Side-chain swaps in a nanobody against a DUF1488 protein

The surface covered by the binder was a stretch of beta strands and adjoining loops, with a helical region alongside. It belonged to a DUF1488 domain-containing protein from Betaproteobacteria, and the binder was a nanobody of 126 residues. All structures and binding effects described here were computed, so however plausible, they remain unmeasured predictions.

Target sequence: MTIAFPSVEAWDANRGVVAFPADDNGKRVHCAISWEALQDNFDGNDVAPLDCFRANRGAIEAKAESFIRHGRSEPDGSILIRSQDGP

Starting nanobody: QVQLQESGGGLVAAGGSLRLSCAASGNISDIALTGWYRQAPGKERELVASINLFGSTNYADSVKGRFTISRDNAKNTVYLAMASLKPEDTAVYYCAAITLRDTEEISPRPGYLRYWGQGTQVTVSS

Structure prediction before any mutation:
Amino acid sequence: MTIAFPSVEAWDANRGVVAFPADDNGKRVHCAISWEALQDNFDGNDVAPLDCFRANRGAIEAKAESFIRHGRSEPDGSILIRSQDGP
Amino acid sequence: QVQLQESGGGLVAAGGSLRLSCAASGNISDIALTGWYRQAPGKERELVASINLFGSTNYADSVKGRFTISRDNAKNTVYLAMASLKPEDTAVYYCAAITLRDTEEISPRPGYLRYWGQGTQVTVSS
């Protein structure tokens, strides 16, 4: 099982998430981490969401990878990392 | 690098219904938001409805409760179901999209979209 993360990300202010893609064996998986999770788990309280994401990319992508590998997705197949999911 | 093709427009009597389709092709794996926009003669292009990569929707107040945006990922197609149509809905309807590679901020406002279809005319008669 090959999971890769392209180096692109964007802030979605309407939903309060940083969106980022993964490729799971060539299939695109849409991932996100909530602003609350960035604040609570990644020291993001006084940092712009994208800056916080970029500073913690390795850990956030590793968590997204774990969700993909364990089938822990939203009903639409996307990955959403929330505050309760920890660092 | 993203192509969008609208279909489904036409002439309909007030109170009627239409469904618009927007088929996407090209480098579409990173589409972050797709939306429907409309422009009546002499007016600025305005948001009608949008759907992001997570399925979250946004609607103009003037269409809430009457229009529904939806997506079929298997067909790479976004739909706008329009019901209870009014003459003031008469406009050219455009499909538009943006990818994660094109922006750091996802927004449905028209100035944030990069790829646009050619438009499809919707005319609602009295």

Residues were numbered sequentially along each chain, without an antibody numbering scheme. Each design was made from, and compared with, the best so far, called the working design. At first this was the starting nanobody, which could not be placed reliably on the target.

Relative to the working design, Phe54Leu in the binder's CDR2 loop seemed to leave predicted complex formation unaffected. The leucine lay against target His30 and Ala32, but with no dependable position for the phenylalanine, the contacts could not be compared. The swap was not kept.

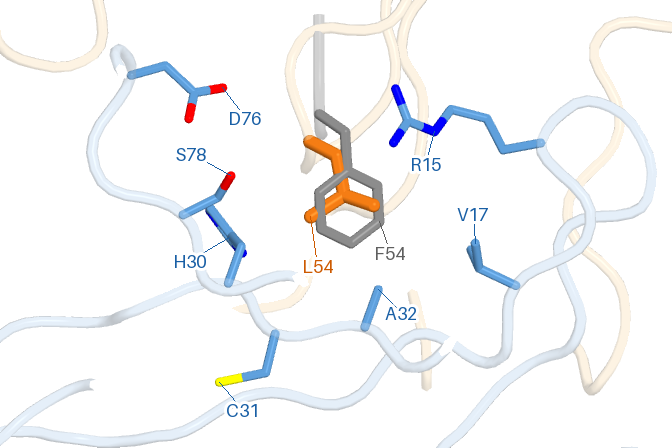
Phe54Leu near target Arg15, His30 and Ala32, with the old side chain gray, the new one orange and target residues blue. The close-ups each come from a single predicted structure, whose polar contacts are dashed; the text follows the consensus of the predictions, so the two can differ.

Ile106Glu, in CDR3, was a predicted loss for binding. It put a charge in place of a branched hydrocarbon, but neither version settled on the target, so no contact explained the loss. Isoleucine stayed.

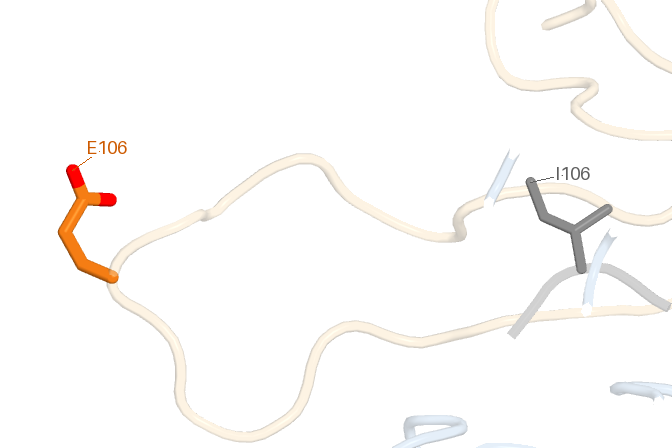
Ile106Glu, with the old binder laid onto the new pose and no target residue close enough to draw.

As for Glu104Pro, also in CDR3, the binder ended up binding worse in the model. Proline removes both a negative charge and a backbone NH, though without a trustworthy complex neither could be blamed. Glutamate stayed.

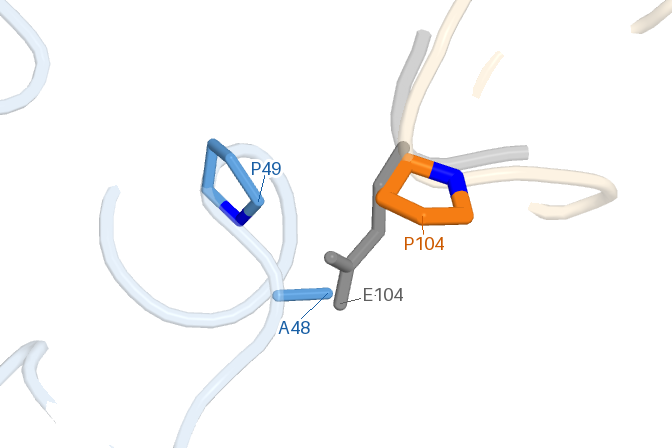
Glu104Pro near target Ala48 and Pro49, with the old binder laid onto the new pose.

By the model's reckoning, the Ile98Val variant was a far stronger binder, and it became the working design. The nanobody now took up a definite position, yet Val98 made no lasting contact with the target. Trimming a carbon near the base of CDR3 may have helped indirectly, by changing how the loop sat.

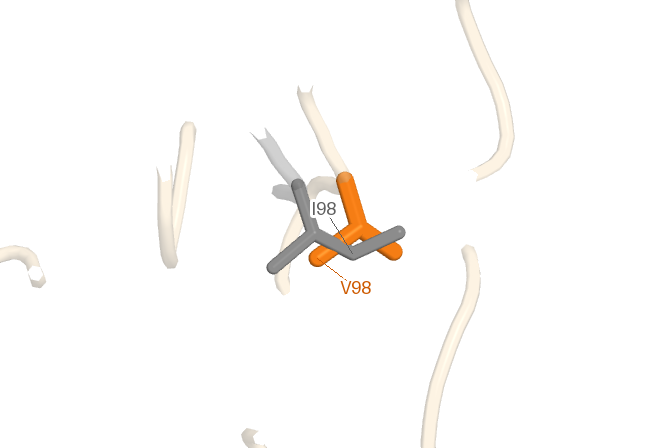
Ile98Val, with no target residue close enough to draw.

Relative to this new working design, Glu104Leu was predicted to disfavor complex formation strongly. The binder's glutamate had formed a salt bridge with target Arg54, rested against target Leu50 and made a backbone-to-backbone hydrogen bond with target Trp11. With leucine, the complex was no longer well defined. Leucine can pack but cannot pair with arginine, so the missing charge was the likely cause. The swap was dropped.

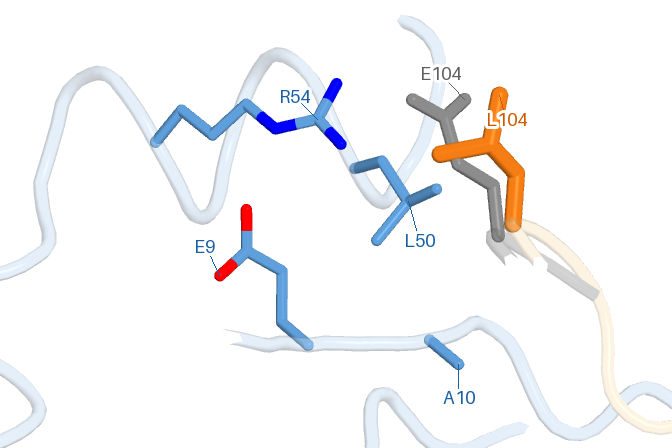
Glu104Leu near target Glu9, Ala10, Leu50 and Arg54.

Phe54Tyr was a loss for predicted binding and was also dropped. The binder's phenylalanine had lain against target Arg15, Ala19 and Ala32. Tyrosine kept these neighbors, reached target His30 and Ser78, and hydrogen-bonded to the backbone of target Cys31. The added contacts did not explain the result, although burying a hydroxyl can cost more in lost hydration than its new bond repays.

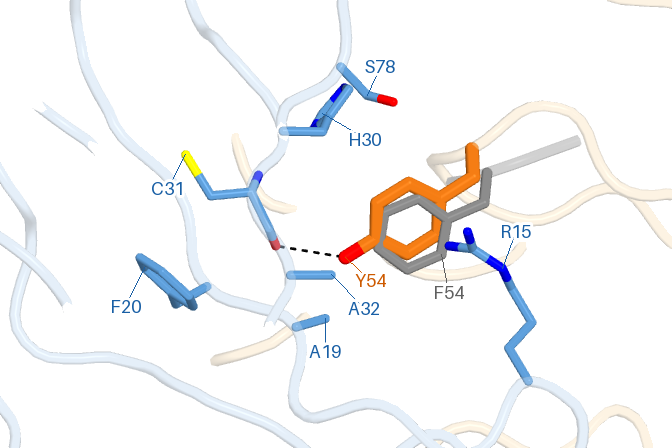
Phe54Tyr among target Arg15, Ala19, His30, Cys31, Ala32 and Ser78.

With Glu104Tyr and Ile106Thr together, the binder ended up with far worse computed binding and no reliable placement. The binder's Ile106 had packed against target Ala10 and Asp12 while its backbone bonded to that of target Trp11. Threonine made this position smaller and more polar, and tyrosine removed the charge that had paired with target Arg54. Either could have done the damage, and neither was kept.

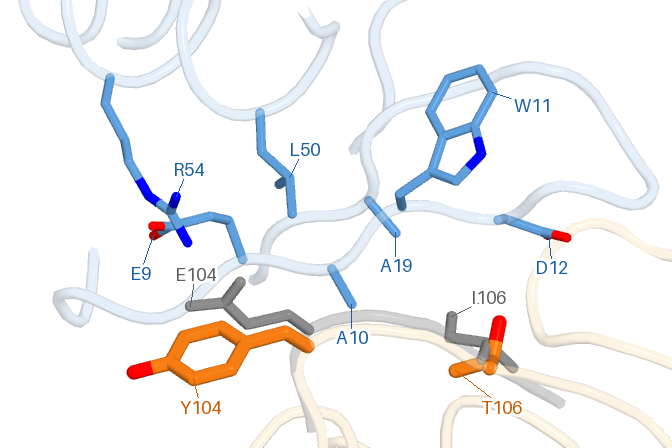
Glu104Tyr and Ile106Thr near target Ala10, Trp11, Asp12, Leu50 and Arg54.

The model rated the Ile106Phe variant a far weaker binder than the working design. Isoleucine's fit against target Ala10 and Asp12 gave way to an uncertain complex. Hydrophobicity alone was evidently insufficient, and a broad ring may have been the wrong shape so close to the backbone pairing with target Trp11. Isoleucine was retained.

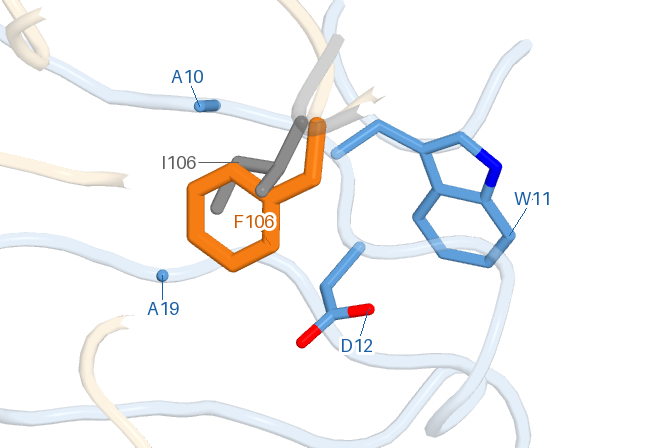
Ile106Phe near target Ala10, Trp11, Asp12 and Ala19.

Ser29Met, in CDR1, seemed to leave modelled complex formation much as it was. Methionine preserved serine's backbone hydrogen bond to target Arg28 and added packing against that residue, while the binder's Phe54 gained contact with target Cys31. The extra touching brought no clear benefit, and the swap was not adopted.

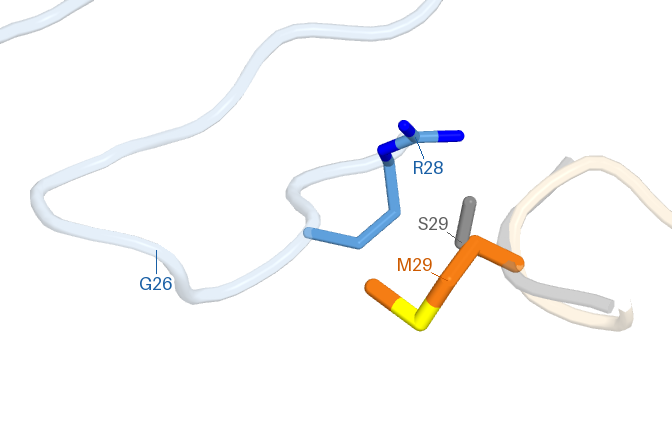
Ser29Met near target Gly26 and Arg28.

The pair Leu53Phe and Glu104Asp was predicted to be binding-neutral. In CDR2, Leu53 had touched target His30, whereas phenylalanine also spread over target Ala19, Phe20 and Pro21 and made a backbone hydrogen bond to His30. Aspartate preserved glutamate's contacts with target Trp11, Leu50 and Arg54, salt bridge included. This supported the idea that charge mattered at binder position 104, although the swaps could have offset each other. The working design was unchanged.

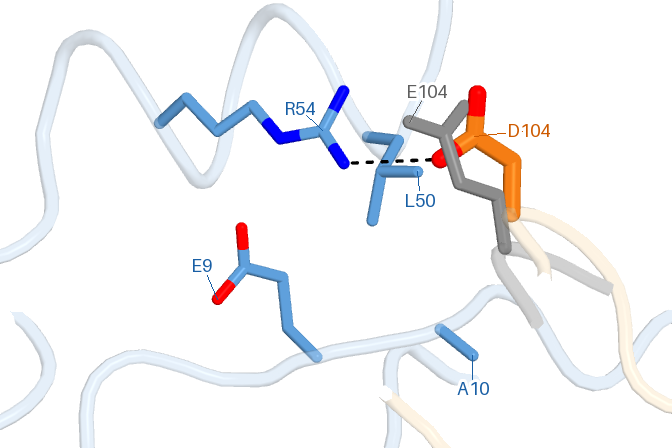
Glu104Asp near target Glu9, Ala10, Leu50 and Arg54.

As for Leu53Gly with Thr103Val, the binder ended up binding far worse in the model, which could no longer place it with confidence. Glycine removed the side chain that had leaned on target His30 and may have loosened CDR2. The binder's Thr103 had only grazed target Glu9 and Ala10, making the glycine the likelier culprit, but the two were not tested apart. Both were discarded.

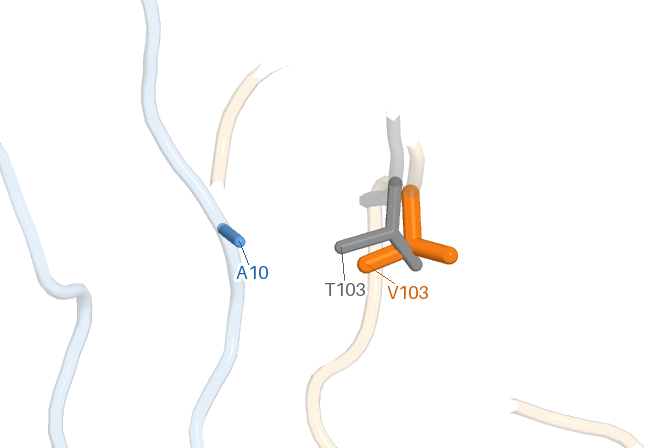
Thr103Val beside target Ala10.

By the model's reckoning, the Phe54Trp variant was a much stronger binder, and it became the working design. Tryptophan kept phenylalanine's packing on target Arg15, Ala19 and Ala32, extended it to His30, Cys31 and Ser78, and hydrogen-bonded to target Asp12. Meanwhile, the binder's Asn52 lost its own bond to Asp12, and its Leu100 lost contact with target Ala10. Tyrosine had covered nearly the same ground and fared worse, so the advantage plausibly lay in the indole's shape and its NH donor meeting the aspartate.

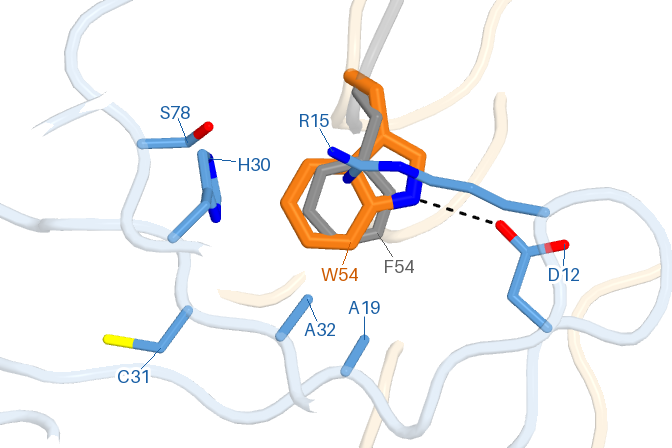
Phe54Trp among target Asp12, Arg15, Ala19, His30, Ala32 and Ser78.

Relative to the tryptophan-bearing working design, Leu100Gly in CDR3 appeared to disfavor predicted complex formation heavily. The leucine had covered target Val8 and Pro21, a nonpolar patch suited to an aliphatic side chain. With glycine, no dependable complex emerged, probably because that packing was gone and the loop was more flexible. Leucine stayed.

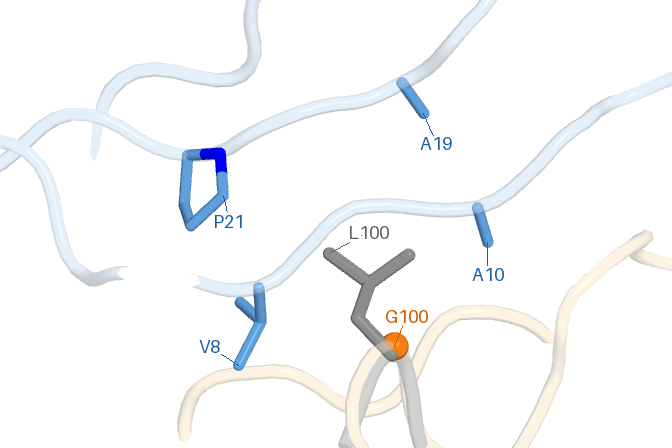
Leu100Gly near target Val8, Ala10, Ala19 and Pro21, with the variant laid onto the earlier design's pose.

Ile106Val was a large loss for computed binding and was rejected. Although valine is only one carbon shorter, the binder no longer held a clear position. Taken with the phenylalanine result, this suggested that packing against target Ala10 and Asp12 required a close match in both size and shape.

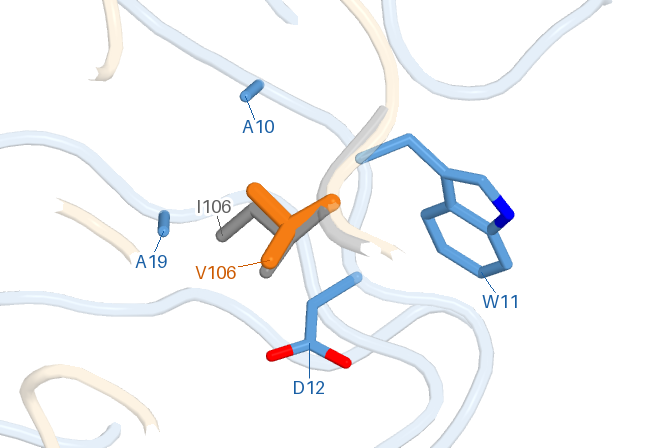
Ile106Val near target Ala10, Trp11, Asp12 and Ala19.

With Asp30Lys in CDR1 and Arg101Trp in CDR3, the binder ended up with far poorer predicted binding and no settled placement. Its Asp30 had formed a salt bridge with target Arg28, and its Arg101 had lain against target Val8. Lysine would set like charges together, while tryptophan might crowd the valine. Their separate effects were unknown, and neither was carried forward.

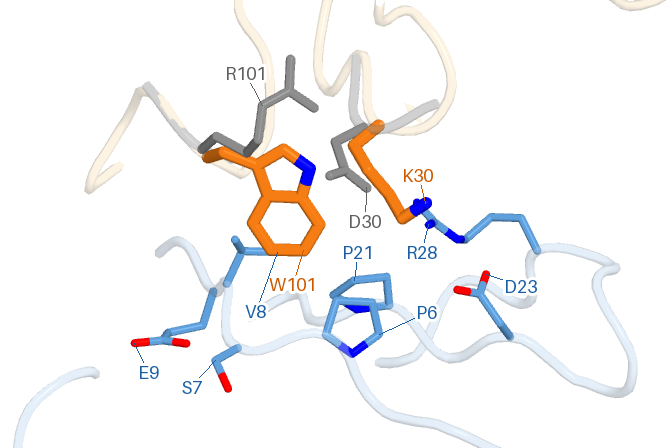
Asp30Lys and Arg101Trp near target Val8, Glu9, Asp23 and Arg28, with the variant laid onto the earlier design's pose.

In the model's estimate, the variant with Ile28Thr and Ser29Ala in CDR1 was a stronger binder, and both swaps were kept. Binder position 28 made no persistent target contact before or after. Ala29 retained serine's backbone hydrogen bond to target Arg28 and also packed against it. Methionine had done the same without benefit, so the contacts did not fully explain the gain, and neither swap could be credited alone.

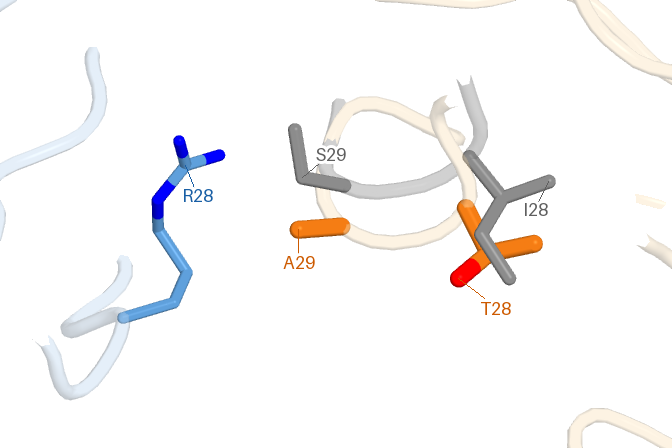
Ile28Thr and Ser29Ala near target Arg28.

That design was the best overall. It carried Ile28Thr, Ser29Ala, Phe54Trp and Ile98Val, had a confidently modelled interface, and was predicted to bind far better than the starting nanobody.

Final nanobody: QVQLQESGGGLVAAGGSLRLSCAASGNTADIALTGWYRQAPGKERELVASINLWGSTNYADSVKGRFTISRDNAKNTVYLAMASLKPEDTAVYYCAAVTLRDTEEISPRPGYLRYWGQGTQVTVSS

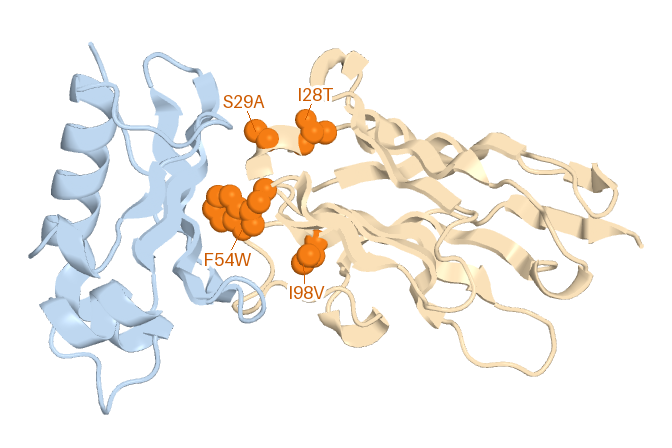
The whole final complex, with the target pale blue, the binder pale orange and side chains that differ from the start shown as orange spheres.

For this target, the predictions favored a CDR3 whose backbone paired with target Trp11 at binder positions 104 and 106, with Glu105 packed against that tryptophan. They favored an acid at 104 facing target Arg54, isoleucine at 106 against target Ala10, and leucine at 100 over target Val8 and Pro21, with the binder's Arg101 also on Val8. Valine was preferred to isoleucine at 98, away from direct contact.

In CDR2, they favored tryptophan at 54, packing between target Arg15, Ala19, His30 and Ala32 and bonding to Asp12, along with a hydrophobic side chain at 53 on target His30. In CDR1, the favored combination was Thr28, Ala29 and an acidic residue at 30, the latter two meeting target Arg28. The changes to avoid were removing or reversing the acids that faced arginines, replacing packed leucines with glycine, resizing Ile106 or making it polar, and putting tyrosine at 54. Added contacts alone were no guarantee of better predicted binding.